The binder covers a patch of a SPOR domain-containing protein where one face of a helix lies beside short strands and loops. Small alanine and serine side chains on the helix sit alongside an arginine and a histidine, while the strands contribute nonpolar residues, including a phenylalanine.

Target sequence: MSTLCFSVGRYVVSPLTRRLDDGAYSASVSIRSGRGQASSDRVLRLIGRFTTADSALSHAAAQGRAWVHGACGA

The binder is an antibody Fv, with a heavy chain (HC) and a light chain (LC).

Starting sequences: VH: QVQLQESGPGLVKPSQTLSLTCSFSGFSLSTSPVGVGWIRQPSGKGLEWLAHIDFEDEKYYNPSLKSRLTISKDTSKNQVSLKITSVTAADTAVYFCAHANALNLAFDYWGQGTLVTVSS VL: DIQMTQSTSSLSASVGDRVTITCRASQSIYDFLNWYQQKPGKAVKLLIYYASKLQSGVPSRFSGSGSGTDYTLTISSLQQEDFATYFCQQGLSTTSTFGQGTKLEIK

Structure prediction before any mutation:
């Protein structure tokens, strides 16, 4: 599991991975928004299994950034 | 076609404010997930990212220079401006503006650059 | 800040050689790694984005690879027009950073 995060506009995107029982990796991404005392956290659980932690995290990061731009753009 | 062109004063005296303008065409900085960045290059040295501004008017600055930098846009004129206050000889460089895809922050189209010399 | 390191400042190679240029990030950048070419007196040109994707109009002899913190630009058969300086850049953080550059001299 990785907690390294990055900012996309007003959002903080945190890619996440977990090692599965069969040795593969899952991908999810946390997207946090808000200022001051108000914030929200959204977790997207992504489809797919990955052979390495790095590939799962890279996929999660890409999906999180795409989500933010879809949510902010039209 | 995406095009960008920098304009600036050429010569600036120490302690003054350097003002740069990026004029662009072929995209809008109001509706698509794009941005315009400023990158500089002192003679014989590497590229240094300074700032960028995106379609949502979010502004991002190089932390080591943040107190001296102001970026802004005028979407009706298709322009982005950068001001650098209190310039010194260390600010002598070629200044580039560049278009960026907000998804990967790749600078896919660059202007040709404008030389700014800080000389007393 | 995410530091980008290109450990080799210059290389000499012959036309036809396979050339590799490396770039290391101070932390994982999740494939948000871009490669640029700069020729003397010319505008900077994007070659590779997202670690391995070829920019439109760039010859197929250029390729990118790597993951995590370690990335490589490869020119499979060096051409005379490839004499240039090559920069990597991380596009993950909104405070983007460039590597120092690697000058490729054709001899």
């Amino acid at each position: 599991m990785s907690t390294l995060c990055f900012s996309v506009g007003r959002y903080v995107v945190s890619p996440l991975t977990r090692r599965l029982d069969d040795g593969a990796y899952s991908a999810s991404v946390s997207i946090r928004s808000g200022r001051g005392q108000a914030s929200s956290d959204r977790v997207l659980r992504l489809i797919g299994r990955f052979t390495t932690a790095d590939s799962a995290l890279s996929h999660a990061a890409a999906q999180g950034r795409a989500w933010v731009h879809g949510a902010c753009g039209a | 076609q995406v095009q960008l062109q920098e304009s600036g004063p050429g010569l600036v005296k120490p302690s003054q404010t350097l003002s740069l303008t990026c004029s662009f065409s072929g995209f809008s900085l109001s509706t698509s997930p794009v941005g315009v960045g400023w990158i500089r290059q002192p003679s014989g040295k590497g590229l240094e990212w300074l700032a960028h501004i995106d379609f949502e008017d979010e502004k991002y600055y190089n932390p080591s220079l943040k107190s001296r930098l102001t970026i802004s846009k005028d979407t009706s004129k298709n322009q982005v401006s950068l001001k650098i206050t209190s310039v010194t000889a260390a600010d002598t460089a070629v200044y580039f503006c560049a278009h960026a895809n907000a998804l990967n922050l790749a600078f896919d189209y660059w202007g040709q650059g404008t030389l700014v010399t800080v000389s007393s | 800040d995410i530091q980008m390191t290109q450990s080799t400042s210059s290389l000499s190679a012959s036309v036809g050689d396979r050339v590799t240029i490396t770039c290391r990030a101070s932390q994982s950048i999740y494939d948000f790694l871009n490669w640029y070419q700069q020729k003397p007196g010319k505008a900077v040109k994007l070659l590779i984005y997202y670690a391995s994707k070829l920019q439109s109009g760039v010859p197929s002899r250029f390729s990118g690879s790597g993951s995590g913190t370690d990335y490589t630009l490869t020119i499979s058969s060096l051409q005379q027009e490839d004499f240039a300086t090559y920069f990597c850049q991380q596009g993950l953080s909104t405070t983007s950073t460039f590597g120092q550059g690697t000058k490729l001299e054709i001899k």

Every structure and every effect on binding described here is predicted by computation, not measured. Residues are numbered sequentially along each chain, not by an antibody scheme. Each mutant is made from and compared with the template, meaning the best design so far, which at first is the starting design.

## LC F32L

Is LC F32L enhancing, neutral or detrimental for interface affinity? It is predicted to be detrimental. In the template, LC F32 in CDR-L1 rests against A61 and R65 of the target helix. With leucine, the complex cannot be placed confidently, so its new contacts are unknown. Leucine is still hydrophobic, which suggests that the ring's size or flat shape matters. The template stands.

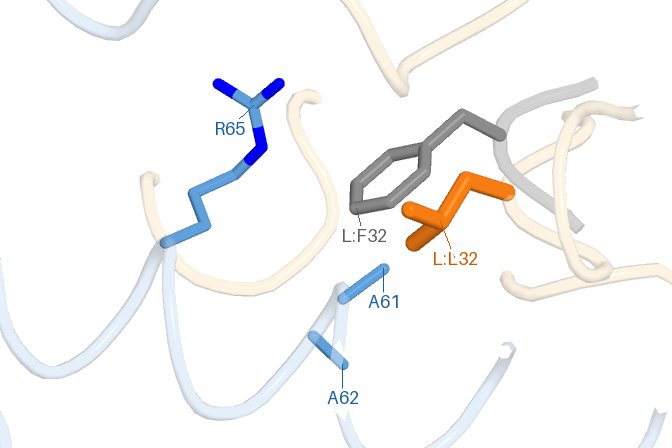
LC F32L is shown near target A61, A62 and R65, with the old side chain gray, the new one orange and target residues blue. Only one of the repeated predictions is pictured each time, with dashes for its possible hydrogen bonds; only those that persist from model to model count as bonds in the text.

## LC L92Y

Does LC L92Y hurt binding? Yes, predicted binding weakens. LC L92, in CDR-L3, lies against target F6 and hydrogen-bonds through its backbone to target R65. The tyrosine mutant yields no reliable binding arrangement. A larger ring with a polar tip may fit poorly in this nonpolar spot, though that is only an inference. Leucine stays.

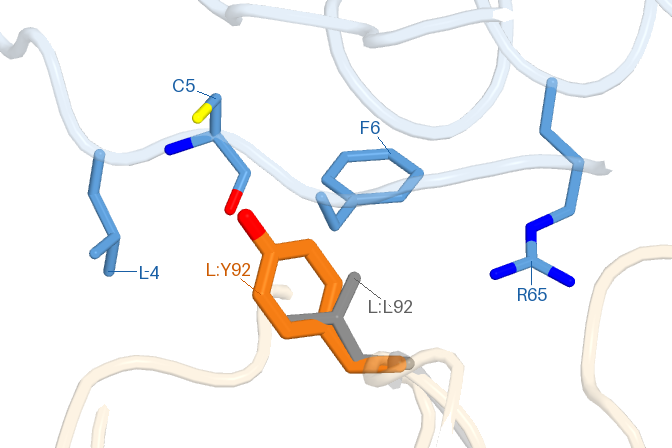
LC L92Y is overlaid on the template's pose, beside target L4, C5, F6 and R65.

## LC F32E

Could you say whether LC F32E is likely to hurt the interaction? Yes, it is expected to hurt. The ring that covers target A61 and R65 is gone, and no dependable pose emerges. Glutamate might seem a natural partner for arginine, but its charge apparently cannot replace aromatic packing. The substitution is dropped.

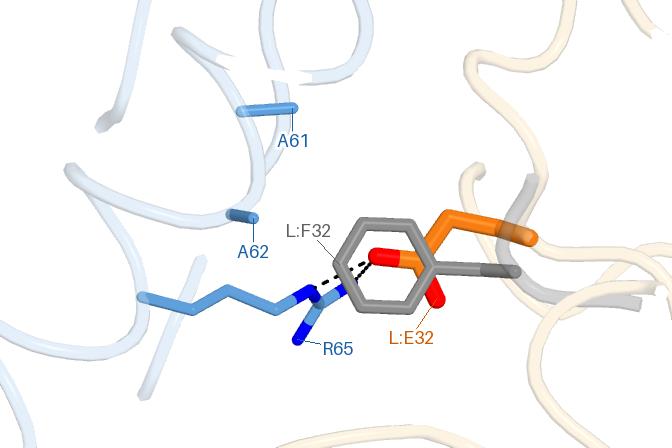
LC F32E appears with target A61, A62 and R65.

## HC P33N

How would you classify HC P33N: enhancing, neutral or detrimental? Its predicted effect is neutral. Proline at this CDR-H1 position only grazes target H69, and asparagine does the same. The amide finds no hydrogen bond to the target, so little seems gained or lost. The template keeps proline.

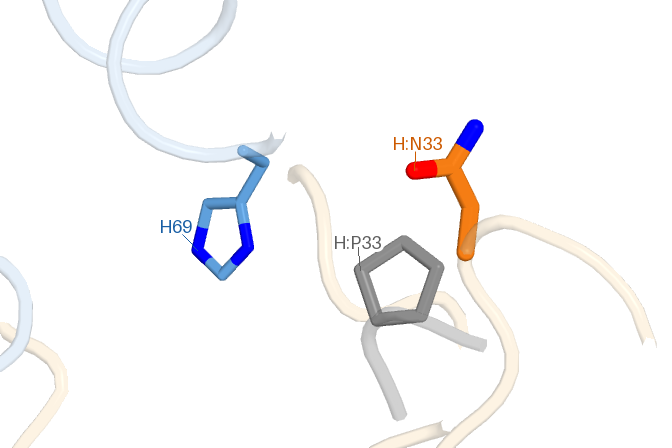
HC P33N is shown beside target H69.

## HC F55Y

Does HC F55Y weaken binding? No, it greatly improves predicted binding. Phenylalanine at this CDR-H2 position merely brushes target H69, whereas tyrosine hydrogen-bonds to it. Elsewhere, LC Y50 gains packing against target A62. The added hydroxyl probably explains the benefit, giving the histidine a polar partner while preserving the ring. This mutant becomes the template.

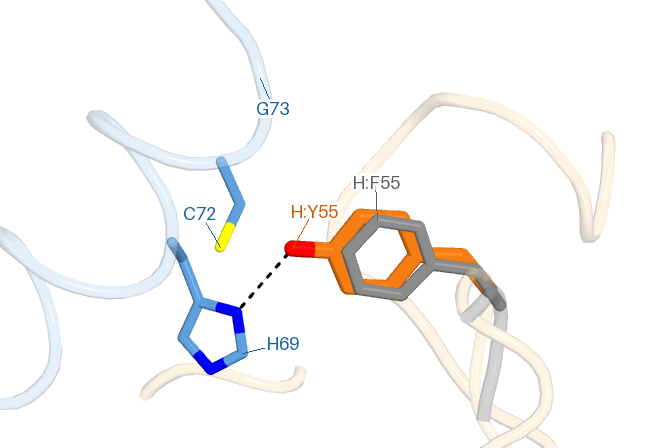
HC F55Y is shown with target H69, C72 and G73.

## LC F32I

Is LC F32I likely to harm the interaction? Yes, and the predicted loss is large. In the current template, LC F32 covers target A61, A62 and R65. The mutant adopts a different pose, in which isoleucine meets target F6 instead. A branched aliphatic side chain seems unable to seat the binder on the helix as the ring does. Phenylalanine stays.

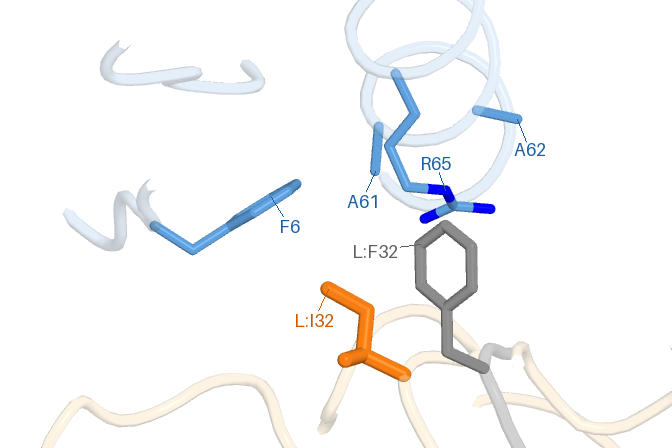
LC F32I appears with target F6, A61, A62 and R65.

## HC N104L

Is the effect of HC N104L on affinity enhancing, neutral or detrimental? It is computed to be strongly detrimental. Both asparagine and leucine at this CDR-H3 position make only glancing contact with target R65, but nearby HC A102 loses its packing on target H69. The effect may therefore be indirect, with the bulkier, nonpolar leucine disturbing the loop. The template is unchanged.

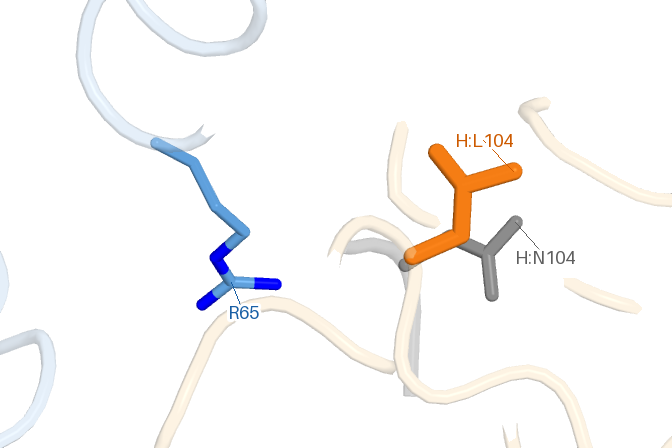
HC N104L is shown near target R65.

## LC T95S

Does LC T95S hurt binding? No, predicted binding is essentially unchanged. Neither threonine nor serine at this CDR-L3 position keeps consistent contact with the target, so the missing methyl group probably has no role in the interface. Threonine is retained.

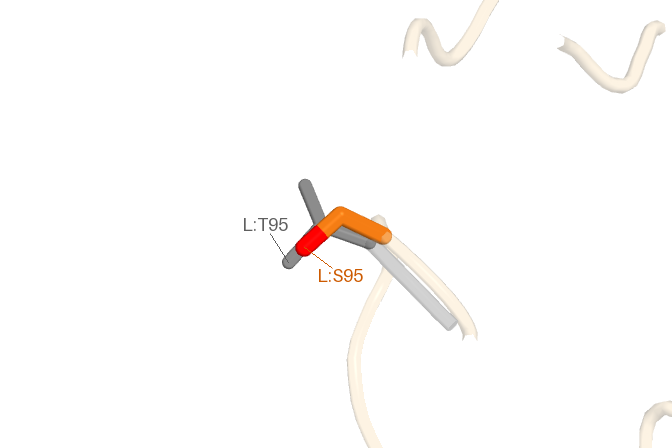
LC T95S is shown with no target residue close enough to draw.

## LC D31E

Would you expect LC D31E to hurt the interaction? No, the modelled interaction is about as strong as before. Aspartate in this part of CDR-L1 sits against target S58, and the longer glutamate keeps that contact while adding a hydrogen bond. HC L103 also gains packing on target A71, but HC P33 loses it on target H69. These changes may offset one another, and the template keeps aspartate.

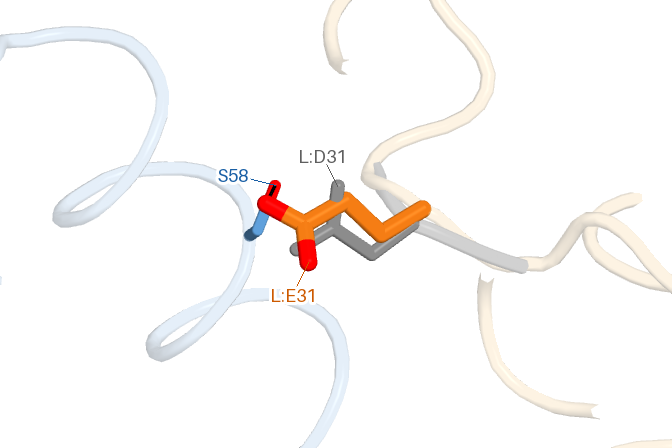
LC D31E appears beside target S58.

## LC L92Q

Which describes LC L92Q: enhancing, neutral or detrimental? The prediction is detrimental, by a wide margin. Like leucine, glutamine touches target F6 and makes a backbone hydrogen bond to target R65. Elsewhere, LC D31 gains a hydrogen bond to target S58, while LC F32 loses its packing on target A62. A polar amide is plausibly a poorer neighbor for the target's phenyl ring, even when contact persists. Leucine remains.

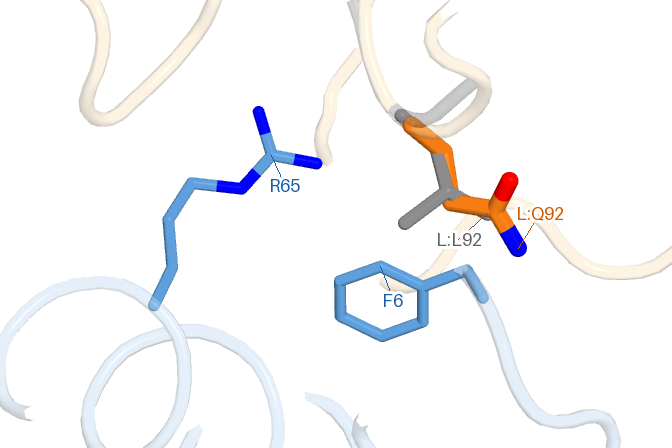
LC L92Q is shown with target F6 and R65.

## HC N104T

Does HC N104T impair binding? No, it is predicted to help. Threonine only skims target R65, just as asparagine does, so the contacts do not explain the gain. Given the result with leucine, one possibility is that a compact polar residue suits CDR-H3, with threonine supporting the loop's shape better than asparagine. This mutant becomes the template, with HC F55Y carried along.

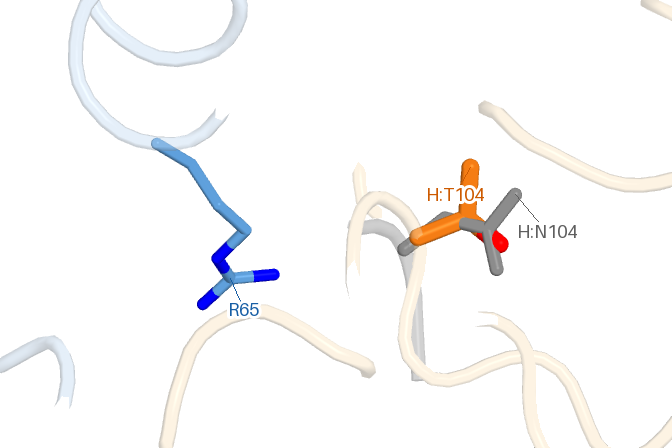
HC N104T appears near target R65.

## LC S52D

Can you tell whether LC S52D is likely to hurt the interaction? It is expected to leave it much the same. Serine at this CDR-L2 position has no lasting contact with the target, nor does aspartate. The new negative charge is presumably too distant to matter. Serine stays.

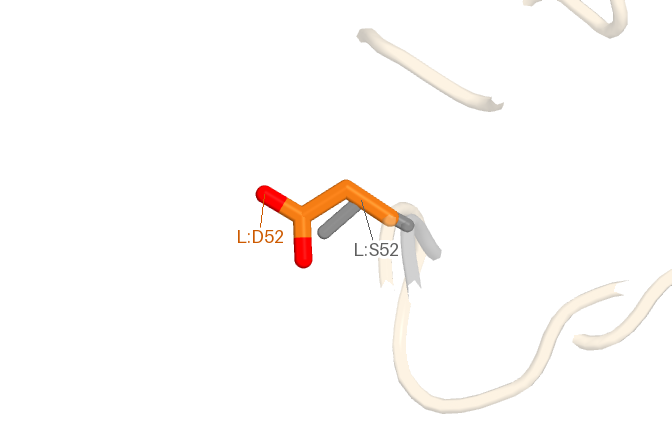
LC S52D is shown without target residues, as none lies near enough.

## LC T94E

Would you class LC T94E as enhancing, neutral or detrimental? It enhances predicted affinity. This CDR-L3 threonine touches target S7 in the starting design but has no stable contact in the current template. Glutamate lies against target V8 and hydrogen-bonds to the backbone of target G9. Its extra length probably lets it reach the end of the strand, where a carboxylate can accept a backbone hydrogen bond. Although HC L103 loses a backbone hydrogen bond to target R65, this mutant becomes the template.

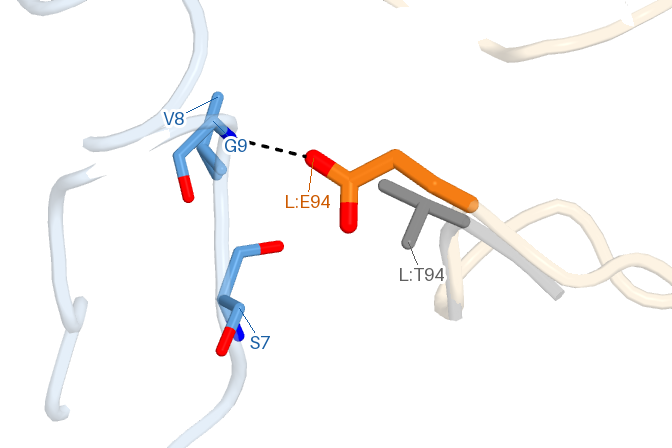
LC T94E is shown with target S7, V8 and G9.

## LC F32Q

Does LC F32Q hurt binding? Yes, predicted binding falls sharply. Where phenylalanine presses against target A61, A62 and R65, glutamine scarcely reaches them. Packing is also lost between HC Y55 and target H69, HC L103 and target R65, and LC Y30 and target S58. A new salt bridge from LC E94 to target R65 does not compensate. The spread of losses suggests that the ring helps position both chains, and the template retains it.

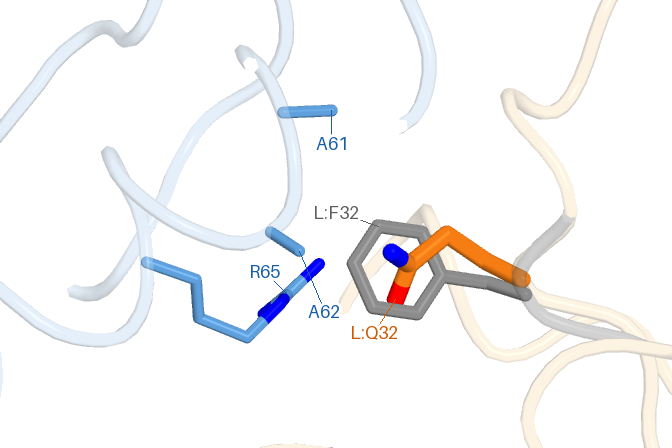
LC F32Q appears beside target A61, A62 and R65.

## HC Y60K

Is the interaction likely to suffer from HC Y60K? No, it is predicted to stay about the same. This CDR-H2 tyrosine hydrogen-bonds to the backbone of target G9 in the starting design, but only brushes that residue in the current template. Lysine makes no persistent target contact, while HC L103 regains its backbone hydrogen bond to target R65. There seems to be little to lose here, and the template is unchanged.

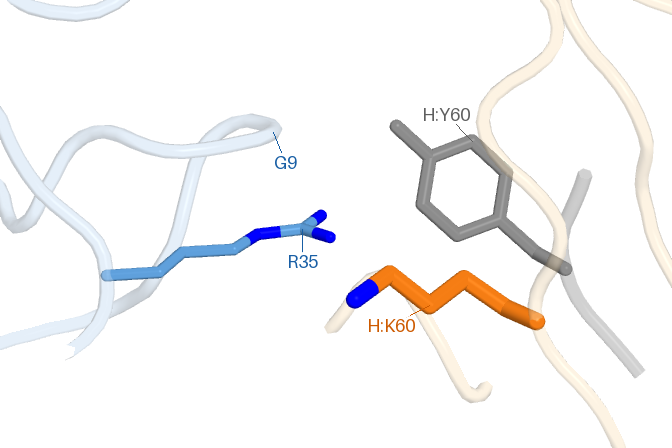
HC Y60K is shown with target G9 and R35.

## LC Q27L

Is LC Q27L an enhancing, neutral or detrimental substitution? It is computed to be neutral. Glutamine at this CDR-L1 position no longer holds a steady target contact in the template, whereas leucine settles against target L4. Two leucines are chemically well matched, but a contact so near the end of the target chain may be too exposed or mobile to add much. Glutamine is kept.

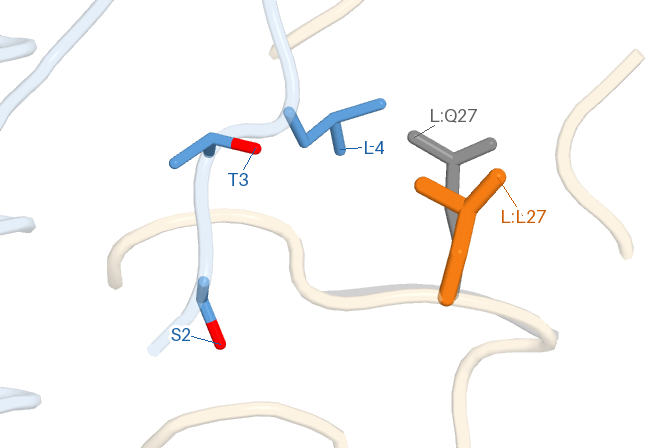
LC Q27L appears with target S2, T3 and L4.

## LC Y50L

Does LC Y50L weaken binding? No, modelled binding is essentially unchanged. LC Y50, in CDR-L2, hydrogen-bonds to the backbone of target S58 and leans on target A62. Leucine maintains neither contact, and HC L103 also loses its packing on target R65. The contacts do not explain why these losses are tolerated. Tyrosine remains in the template.

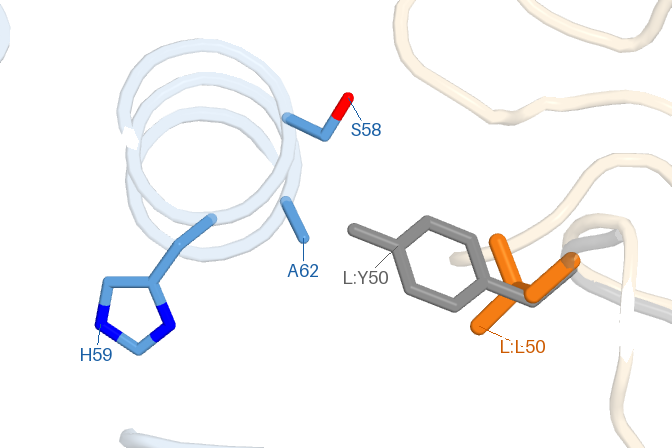
LC Y50L is shown near target S58, H59 and A62.

## HC L103I

Could you judge whether HC L103I is likely to hurt the interaction? Its predicted strength stays much the same. Leucine at this CDR-H3 position contacts target R65, H69 and A71. Isoleucine keeps the first two, trades target A71 for A66, and makes a backbone hydrogen bond to target R65. The two equally sized hydrophobic side chains appear to cover this stretch comparably well. The template keeps leucine.

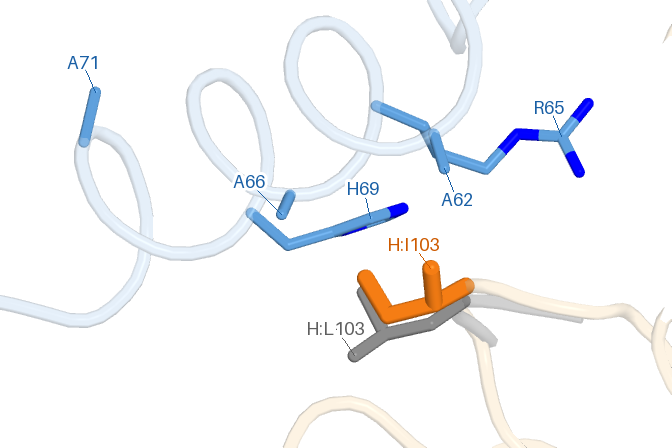
HC L103I appears with target A62, R65, A66, H69 and A71.

## The resulting design

The best design overall carries HC F55Y + HC N104T + LC T94E and is predicted to bind far better than the starting design.

Final sequences: VH: QVQLQESGPGLVKPSQTLSLTCSFSGFSLSTSPVGVGWIRQPSGKGLEWLAHIDYEDEKYYNPSLKSRLTISKDTSKNQVSLKITSVTAADTAVYFCAHANALTLAFDYWGQGTLVTVSS VL: DIQMTQSTSSLSASVGDRVTITCRASQSIYDFLNWYQQKPGKAVKLLIYYASKLQSGVPSRFSGSGSGTDYTLTISSLQQEDFATYFCQQGLSETSTFGQGTKLEIK

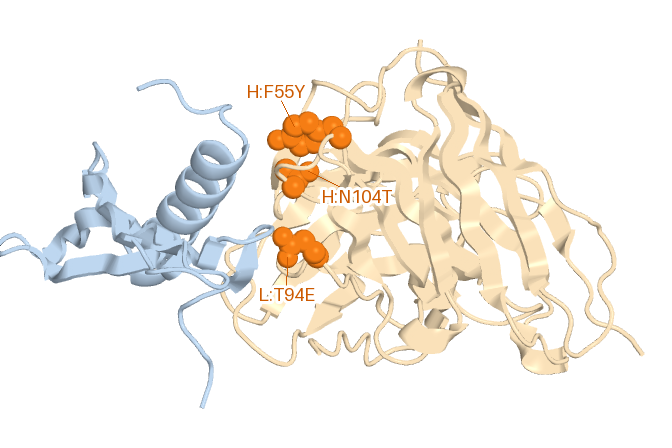
The whole final complex is shown with the target pale blue, the binder pale orange and the side chains of HC F55Y + HC N104T + LC T94E as orange spheres.

## What this target wants from a binder

On the light chain, the predictions favor phenylalanine at LC 32, covering target A61, A62 and R65, and leucine at LC 92, against target F6. The backbones of LC G91 and LC L92 hydrogen-bond to target R65. LC Y30 also spans a broad area, including target F6, P15, L57, S58 and A61, although no mutant tests its importance.

Two polar contacts are favored on either side of this core: tyrosine at HC 55 for target H69, and glutamate at LC 94 for the backbone of target G9. In CDR-H3, leucine and isoleucine serve about equally at HC 103, while threonine is preferred at HC 104 despite making little direct contact.

The predictions argue against leucine, isoleucine, glutamate or glutamine at LC 32, tyrosine or glutamine at LC 92, and leucine at HC 104. They are largely indifferent to the substitutions tried at HC 33 and 60 and at LC 27, 31, 50, 52 and 95, even where a contact is added. Overall, they favor preserving the aromatic and aliphatic packing around target F6 and R65 while supplying hydrogen-bond partners for target H69 and G9.